# Minibinder substitutions at a putative tRNA methyltransferase

A phenylalanine on a loop near the target's C-terminus was the site's most distinctive residue, with side chains from two binder helices gathered around it. The target was a putative tRNA (adenine(37)-N6)-methyltransferase from the Terrabacteria group, possibly a single domain of it, and the binder was a 90-residue helical miniprotein. All structures and binding effects here were computed, not measured.

Target sequence: MSNIKLYPIGRIEVEEGNFQLVLSSKYKDSLKGLEGFSHIQGIWWFDGCDNEIDNNQLITQKPYTEGPERLGTFATRSPARPNPIAITTWEIASIDYAKGIVKVYYIDALNGTPLLDIKPYTPSLDKVGNPTVPDWCKHWPKDLEGNRDFDWEKEFNFERND

Starting binder: SEKERVRSLTARFVRSFRLNNREEFREAARQLYELLKNDEELQKVFRKELREQLKQFGGHLMQHFKYQLQKYAKSSKEFSVLLKVYREGR

This is the structural model for those sequences.
Amino acid sequence: MSNIKLYPIGRIEVEEGNFQLVLSSKYKDSLKGLEGFSHIQGIWWFDGCDNEIDNNQLITQKPYTEGPERLGTFATRSPARPNPIAITTWEIASIDYAKGIVKVYYIDALNGTPLLDIKPYTPSLDKVGNPTVPDWCKHWPKDLEGNRDFDWEKEFNFERND
Amino acid sequence: SEKERVRSLTARFVRSFRLNNREEFREAARQLYELLKNDEELQKVFRKELREQLKQFGGHLMQHFKYQLQKYAKSSKEFSVLLKVYREGR
Repeated sequence: MSNIKLYPIGRIEVEEGNFQLVLSSKYKDSLKGLEGFSHIQGIWWFDGCDNEIDNNQLITQKPYTEGPERLGTFATRSPARPNPIAITTWEIASIDYAKGIVKVYYIDALNGTPLLDIKPYTPSLDKVGNPTVPDWCKHWPKDLEGNRDFDWEKEFNFERND
Repeated sequence: SEKERVRSLTARFVRSFRLNNREEFREAARQLYELLKNDEELQKVFRKELREQLKQFGGHLMQHFKYQLQKYAKSSKEFSVLLKVYREGR
């Protein structure tokens, strides 16, 4: 088993409707060629969830209100997981190549969150034409555009004693 | 009024979480606790305002918020009371 190392390439900034990725100066040249892609996939770190307790959450008790009594962590997007990595698709608003700043229209993360990687969204790799999901989450939005208007507050339970 | 103060503190509570300002998050919780602990009318204001404020969260932030709130509640009376008040309105 090889040693795995991850290096933040920058941070996520979220302040009063301003959503951007700020790359460390070391990595800003890797933005070259992103013009023309409307969307990127961001890979980021749930800051504050890298500890022994959170990293050993392998089963969650009824995390979704309509879901099963128990779910394995890999059937969820919970921050409590062996490697607290999140993956999100973002729509690019603008890129400042000189400063290494990628502005996007919405980010669903804490301010200051470490950014690990960016990849362009491409239909050949990222679009699934006819996906299926379990019955308990069939009412979730069918695409990214519907996600912002969905009431996620009602969809998540509190763990264990709910 | 006290109701306006609860709404303002609830907005501050949610904003400080999103901004990852732990000191302000705990302070907002402490002040909310003092207003809510024995006042059912203010508890209803808190629940309504909290749900309104949480509409700005998508799935990642919402799941993260509930996870962290539950963790804070295990070691803090203020958060334990806020969590109980929040859950009673479900």

That phenylalanine was Phe158. The binder's fourth helix ran from the target's Asp108 toward it, passing Pro79 and Phe156. Each mutant was made from, and compared with, the baseline, meaning the best design so far.

## Q63L+Y67V

The Q63L+Y67V mutant's predicted affinity stayed about level with the baseline. Binder Leu63 gave up glutamine's hydrogen bond to the target's Ser78 backbone and lay against Arg77 and Phe156. Binder Val67 kept tyrosine's contact with target Pro79 but lost Asp54 and Ala80. Contacts gained elsewhere may have compensated.

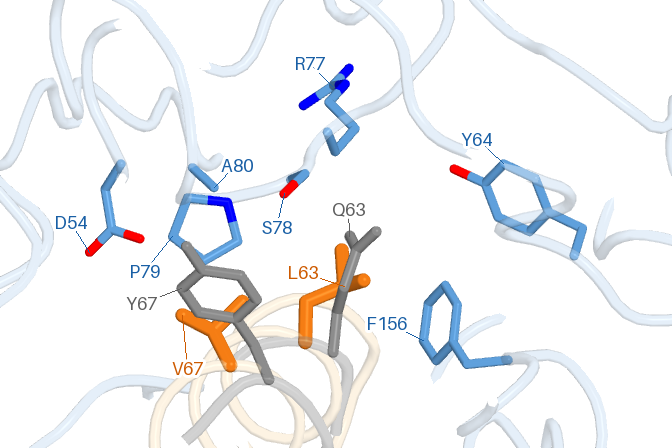
Q63L+Y67V near target Asp54, Ser78, Pro79 and Phe156, with old side chains gray, new ones orange and target residues blue. Here and below, any dashes link polar atoms that lie close in one sampled model; the discussion ignores those that don't recur across predictions.

## G58K+L61F

G58K+L61F was predicted to roughly preserve affinity. Binder Lys58 reached the target's Tyr106 and Arg148, while Phe61 covered Asp108, Ala109 and Leu110 as leucine had. Both positions lost backbone hydrogen bonds to target Asp108, as did the residues between them, perhaps cancelling any benefit from larger side chains.

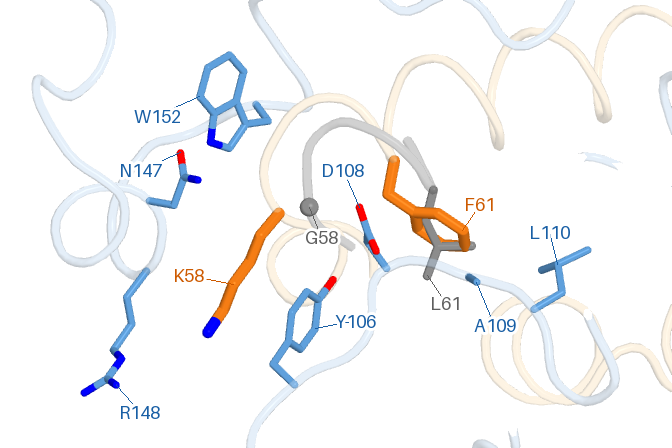
G58K+L61F beside target Tyr106, Asp108, Leu110 and Arg148.

## R18K+L69G

R18K+L69G was predicted to make the binder less potent. Binder Lys18 retained arginine's contacts with the target's Val14 and Asn111, whereas Gly69 lost leucine's contact with Phe158. Glycine also tends to destabilize helices, making it the likelier cause, although it was not tested alone.

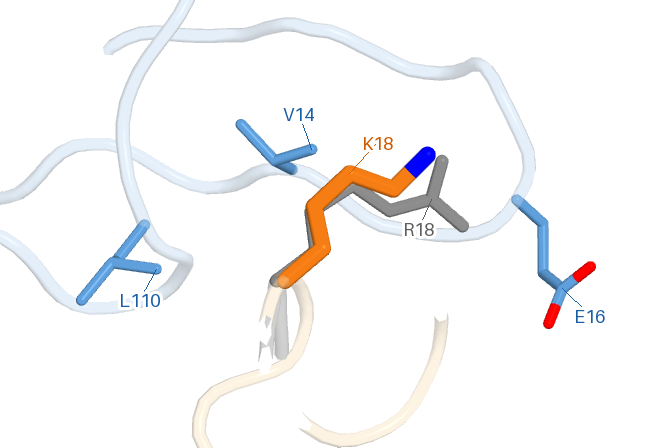
R18K near target Val14, Glu16 and Leu110.

## R22Y+L83A

For R22Y+L83A, the predicted outcome was essentially unchanged affinity. Binder Arg22 had only grazed the target's Gly48, and tyrosine found no lasting partner. Binder Ala83 still reached target Phe158, suggesting that leucine's bulk was dispensable there.

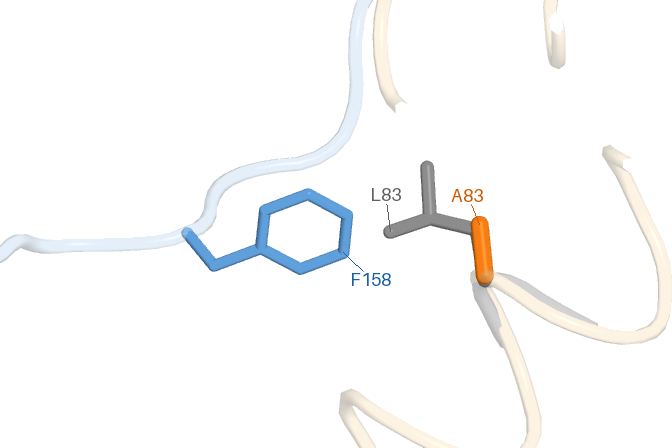
L83A beside target Phe158.

## Q63D+Y67V

Following Q63D+Y67V, the modelled complex was more stable, and this mutant became the baseline. Binder Asp63 kept glutamine's hydrogen bond to the target's Ser78 backbone and its fit against Pro79 and Phe156. Binder Val67 rested on target Pro79 and Ala80, without tyrosine's bond to Asp54.

Because Q63L+Y67V also carried valine, the comparison favored aspartate over leucine at position 63. A short hydrogen-bond acceptor plausibly suited this spot, though valine's own contribution remained unknown.

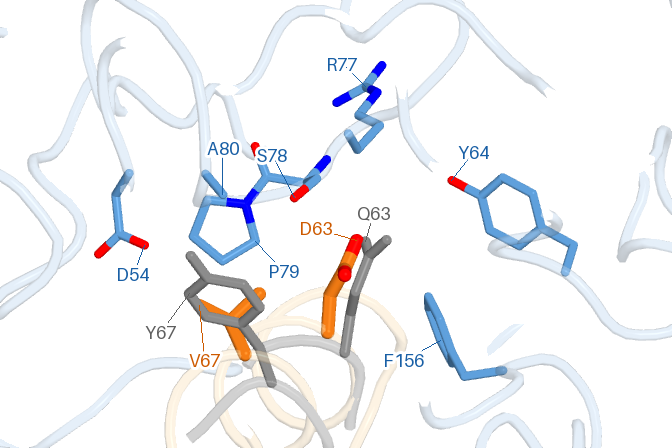
Q63D+Y67V among target Asp54, Ser78, Pro79, Ala80 and Phe156.

## F65L+Q70M

The F65L+Q70M mutant's computed affinity seemed about the same as the new baseline's. Binder Leu65 no longer reached the target's Phe158. Binder Met70 stayed on that ring but lost glutamine's packing and backbone hydrogen bond with Glu159. These contacts appeared dispensable, unless methionine's nonpolar surface offset their loss.

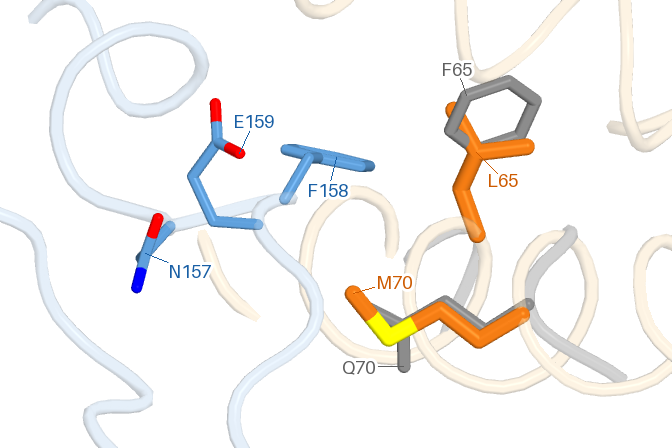
F65L+Q70M near target Asn157, Phe158 and Glu159.

## L19I+M62L

The L19I+M62L mutant's predicted affinity sank far below the baseline. Binder position 19 stayed at the fringe of the interface. Binder Leu62 kept methionine's contacts with the target's Trp152, Glu153 and Phe156 but missed Phe158, and binder Lys66 and Gln70 also lost packing on that loop. Methionine's long, flexible chain may have fitted this aromatic cluster better, though an effect of Ile19 on the fold could not be excluded.

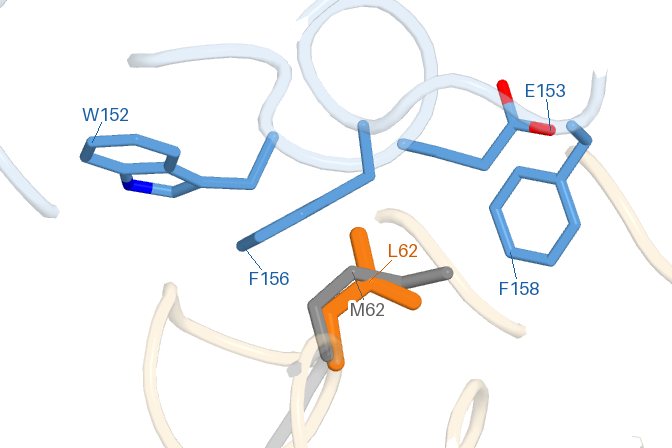
M62L among target Trp152, Glu153, Phe156 and Phe158.

## R18P+G59K

R18P+G59K was expected to leave affinity near that of the baseline. Binder Pro18 maintained the backbone hydrogen bond with the target's Asn111. Binder Lys59 kept glycine's bond to target Asp108 and added packing on Trp140, Trp152 and Phe156. There was evidently room for a side chain at position 59, but the pair brought no net benefit.

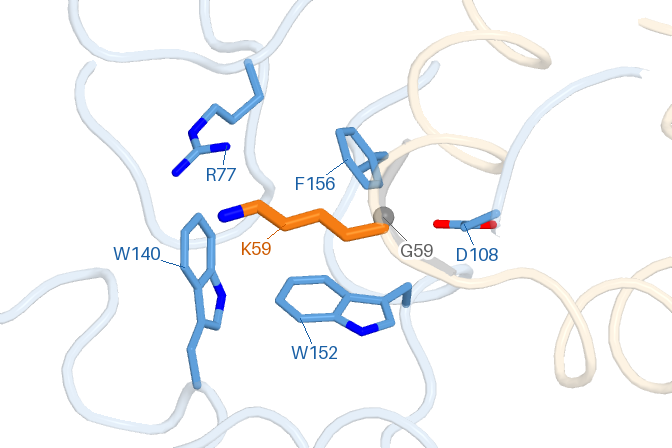
G59K near target Asp108, Trp140, Trp152 and Phe156.

## H60T+R87A

H60T+R87A left the binder about equally potent in the prediction. Binder Thr60 lost histidine's hydrogen bond to the target's Thr88 but retained the Trp44 and Phe46 packing and its backbone bond to Asp108. Binder Ala87 still touched target Phe158, while losing both packing and a potentially repulsive like-charge encounter with Arg160.

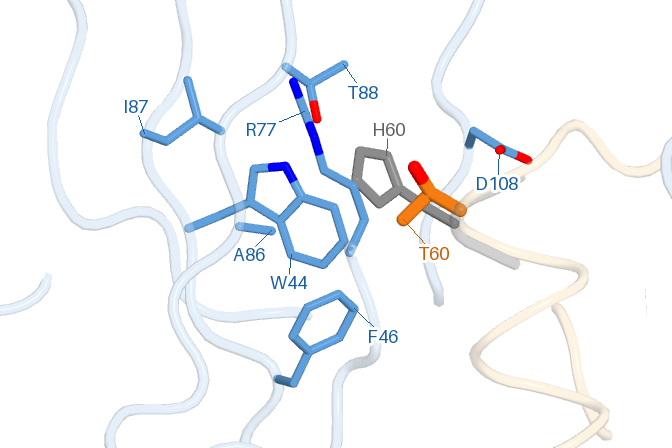
H60T beside target Trp44, Phe46, Thr88 and Asp108.

## A73V+R90M

For A73V+R90M, the predicted outcome was a loss of affinity. Binder position 73 only brushed the target's Asn161 with either side chain. In the baseline, binder Arg90 formed a salt bridge with target Glu153, hydrogen-bonded to the Glu153 and Phe156 backbones, and lay against Phe158. Methionine kept only a glancing contact with Glu153, so losing arginine's charged, hydrogen-donating tip was the likelier explanation.

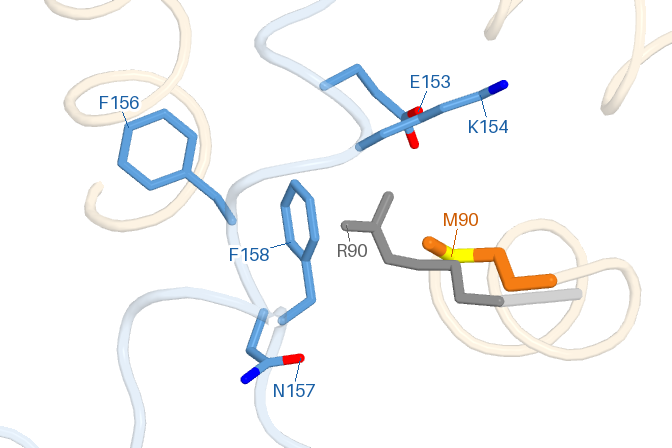
R90M near target Glu153, Phe156 and Phe158.

## L54H+K66E

Following L54H+K66E, the complex was predicted to be far less stable. Binder His54 kept leucine's packing on the target's Glu153 and added a hydrogen bond. Binder Lys66 had bonded to the backbones of target Pro63 and Asn157 and lain along Phe156, Asn157 and Phe158; glutamate retained only Phe158. A carboxylate cannot donate hydrogen bonds to backbone carbonyls and may have been repelled by this acidic loop, although the histidine could have shared the blame.

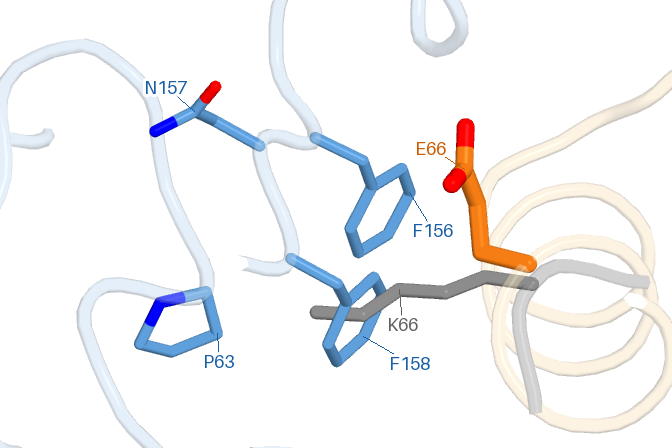
K66E near target Pro63, Phe156, Asn157 and Phe158.

## R18V+R90T

The R18V+R90T mutant's affinity seemed lower than the baseline's in the calculations. Binder Val18 kept the backbone bond with the target's Asn111, as lysine and proline had. Binder Thr90 lost all of arginine's steady contacts with the target. Together with A73V+R90M, this strengthened the inference that Arg90 mattered.

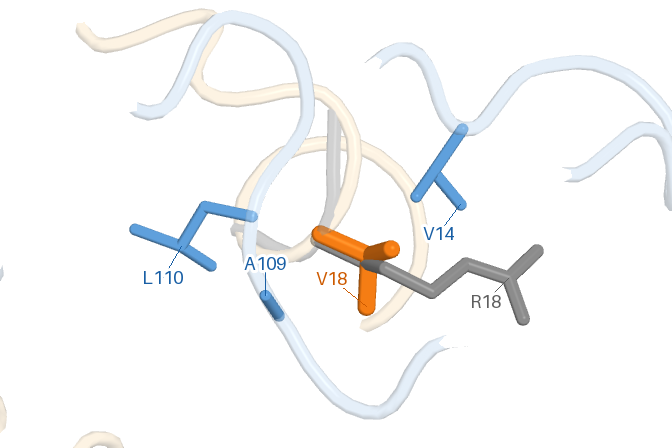
R18V near target Val14, Ala109 and Leu110.

## F57Y+F65W

The F57Y+F65W mutant's predicted affinity fell below the baseline. Binder Tyr57 merely skirted the target's Tyr106, Asp108 and Trp152, and Trp65 still met Phe158, both as before, so these contacts did not explain the decline. Binder Asn20 and Arg22 lost their bonds to target Asp47, but that had also happened in the neutral R18P+G59K mutant.

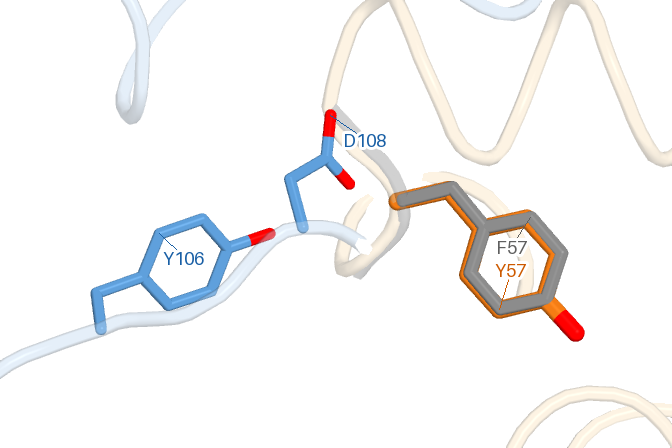
F57Y beside target Tyr106 and Asp108.

## L69A+R87H

L69A+R87H was predicted to reduce affinity. Binder Ala69 lost leucine's contact with the target's Phe158, while His87 traded arginine's contacts with Phe158 and Arg160 for packing and a hydrogen bond with Glu159. Alanine suits helices, so this decline and the one with glycine pointed toward a need for leucine's bulk, though neither isolated position 69.

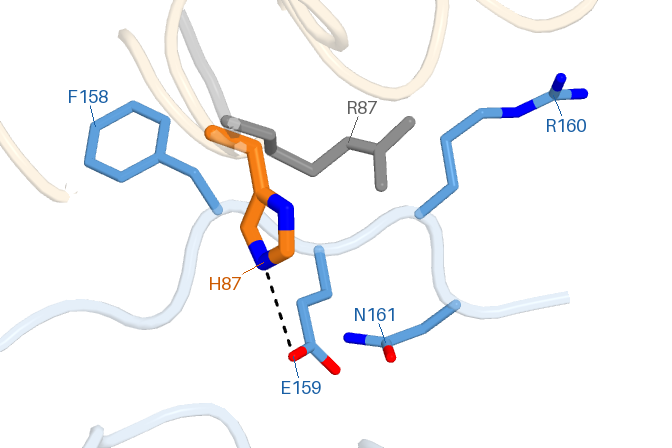
R87H along target Phe158, Glu159 and Arg160.

## F57H+D63N

F57H+D63N was predicted to render the binder much less potent. Binder His57 remained marginal to the interface. Binder Asn63 stayed against the target's Pro79 and Phe156 but lost aspartate's hydrogen bond to Ser78. That loss alone was an incomplete explanation, since Leu63 had lacked the bond without a comparable drop. Both mutants replacing binder Phe57 fared worse, so its ring may have supported the binder's own structure.

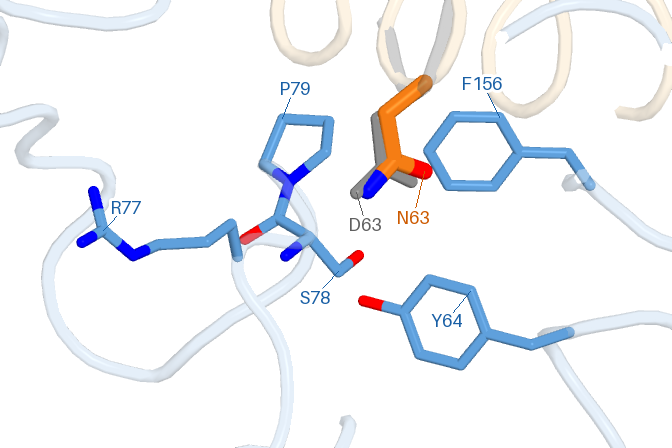
D63N near target Arg77, Ser78, Pro79 and Phe156.

## N20D+H64Q

For N20D+H64Q, the prediction was little change in affinity. Binder Asp20 lost asparagine's hydrogen bond to the target's Asp47, as might be expected of two acids, and its contact with Leu110. Binder Gln64 lost histidine's bond to the Asp47 backbone but still covered Phe46, Pro79 and Leu110. Bonds to target Asp47 thus appeared to contribute little.

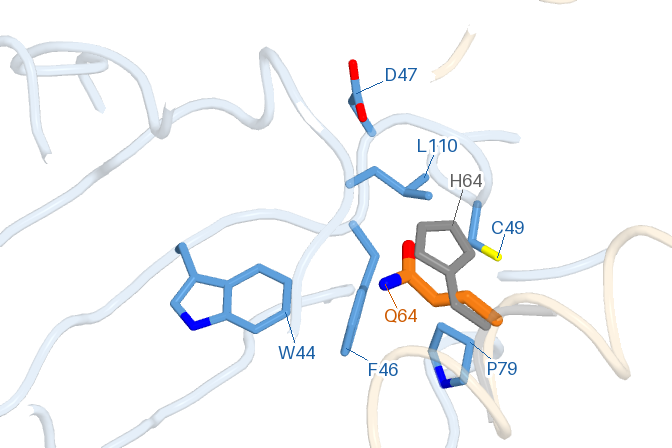
H64Q among target Phe46, Asp47, Pro79 and Leu110.

## G59P+K71R

Following G59P+K71R, the modelled complex was more stable, and the mutant became the baseline. Binder Pro59, lacking an amide hydrogen, gave up glycine's backbone bond to the target's Asp108 and settled against Trp152. Binder Arg71 kept lysine's salt bridge with target Asp54 but lost its bond to the Gly48 backbone. Proline may have stiffened the start of the fourth helix, and arginine may have paired better with the acid; neither was tested separately.

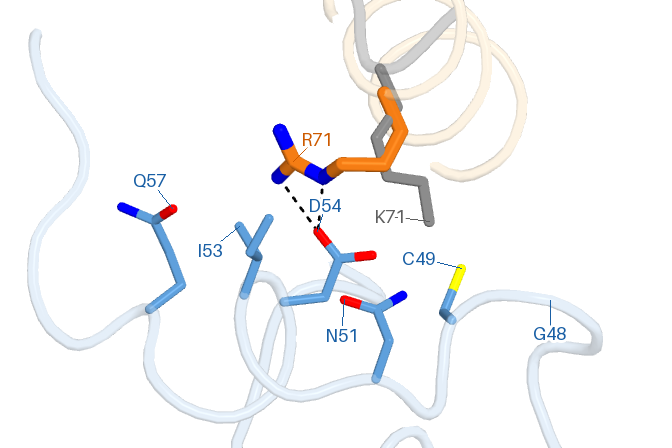
K71R near target Gly48, Cys49 and Asp54.

## The final design and what the target favored

The best design overall carried G59P+Q63D+Y67V+K71R. It was predicted to bind better than the starting design, and its interface was modelled with confidence.

Final binder: SEKERVRSLTARFVRSFRLNNREEFREAARQLYELLKNDEELQKVFRKELREQLKQFGPHLMDHFKVQLQRYAKSSKEFSVLLKVYREGR

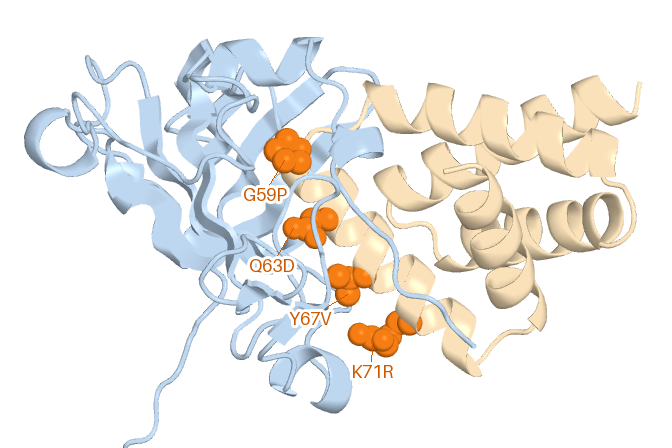
The final complex, with the target pale blue, the binder pale orange and side chains differing from the start as orange spheres.

The predictions favored a binder that enclosed the target's loop from Trp152 to Phe158 with long side chains. Binder Met62 and Leu69 supplied nonpolar packing, while Lys66 and Arg90 offered positive charge and hydrogen-bond donors to the loop's backbone and, for Arg90, to Glu153. Since substitutions came in pairs, these assignments remained inferences.

Elsewhere on the fourth helix, the predictions favored aspartate at binder position 63 against target Ser78, accompanied by a compact valine at 67 over Pro79. They also favored proline at 59 against target Trp152 together with arginine at 71 facing Asp54. The binder backbone at 58, 60 and 61 held target Asp108, and a nonpolar side chain at 61 covered Leu110. Binder positions 20, 22, 60, 64, 70 and 83 tolerated the alternatives tried.

The predictions argued against leucine at binder position 62, asparagine at 63, an acid at 66, a small residue at 69, removal of Arg90, and more polar rings in place of Phe57.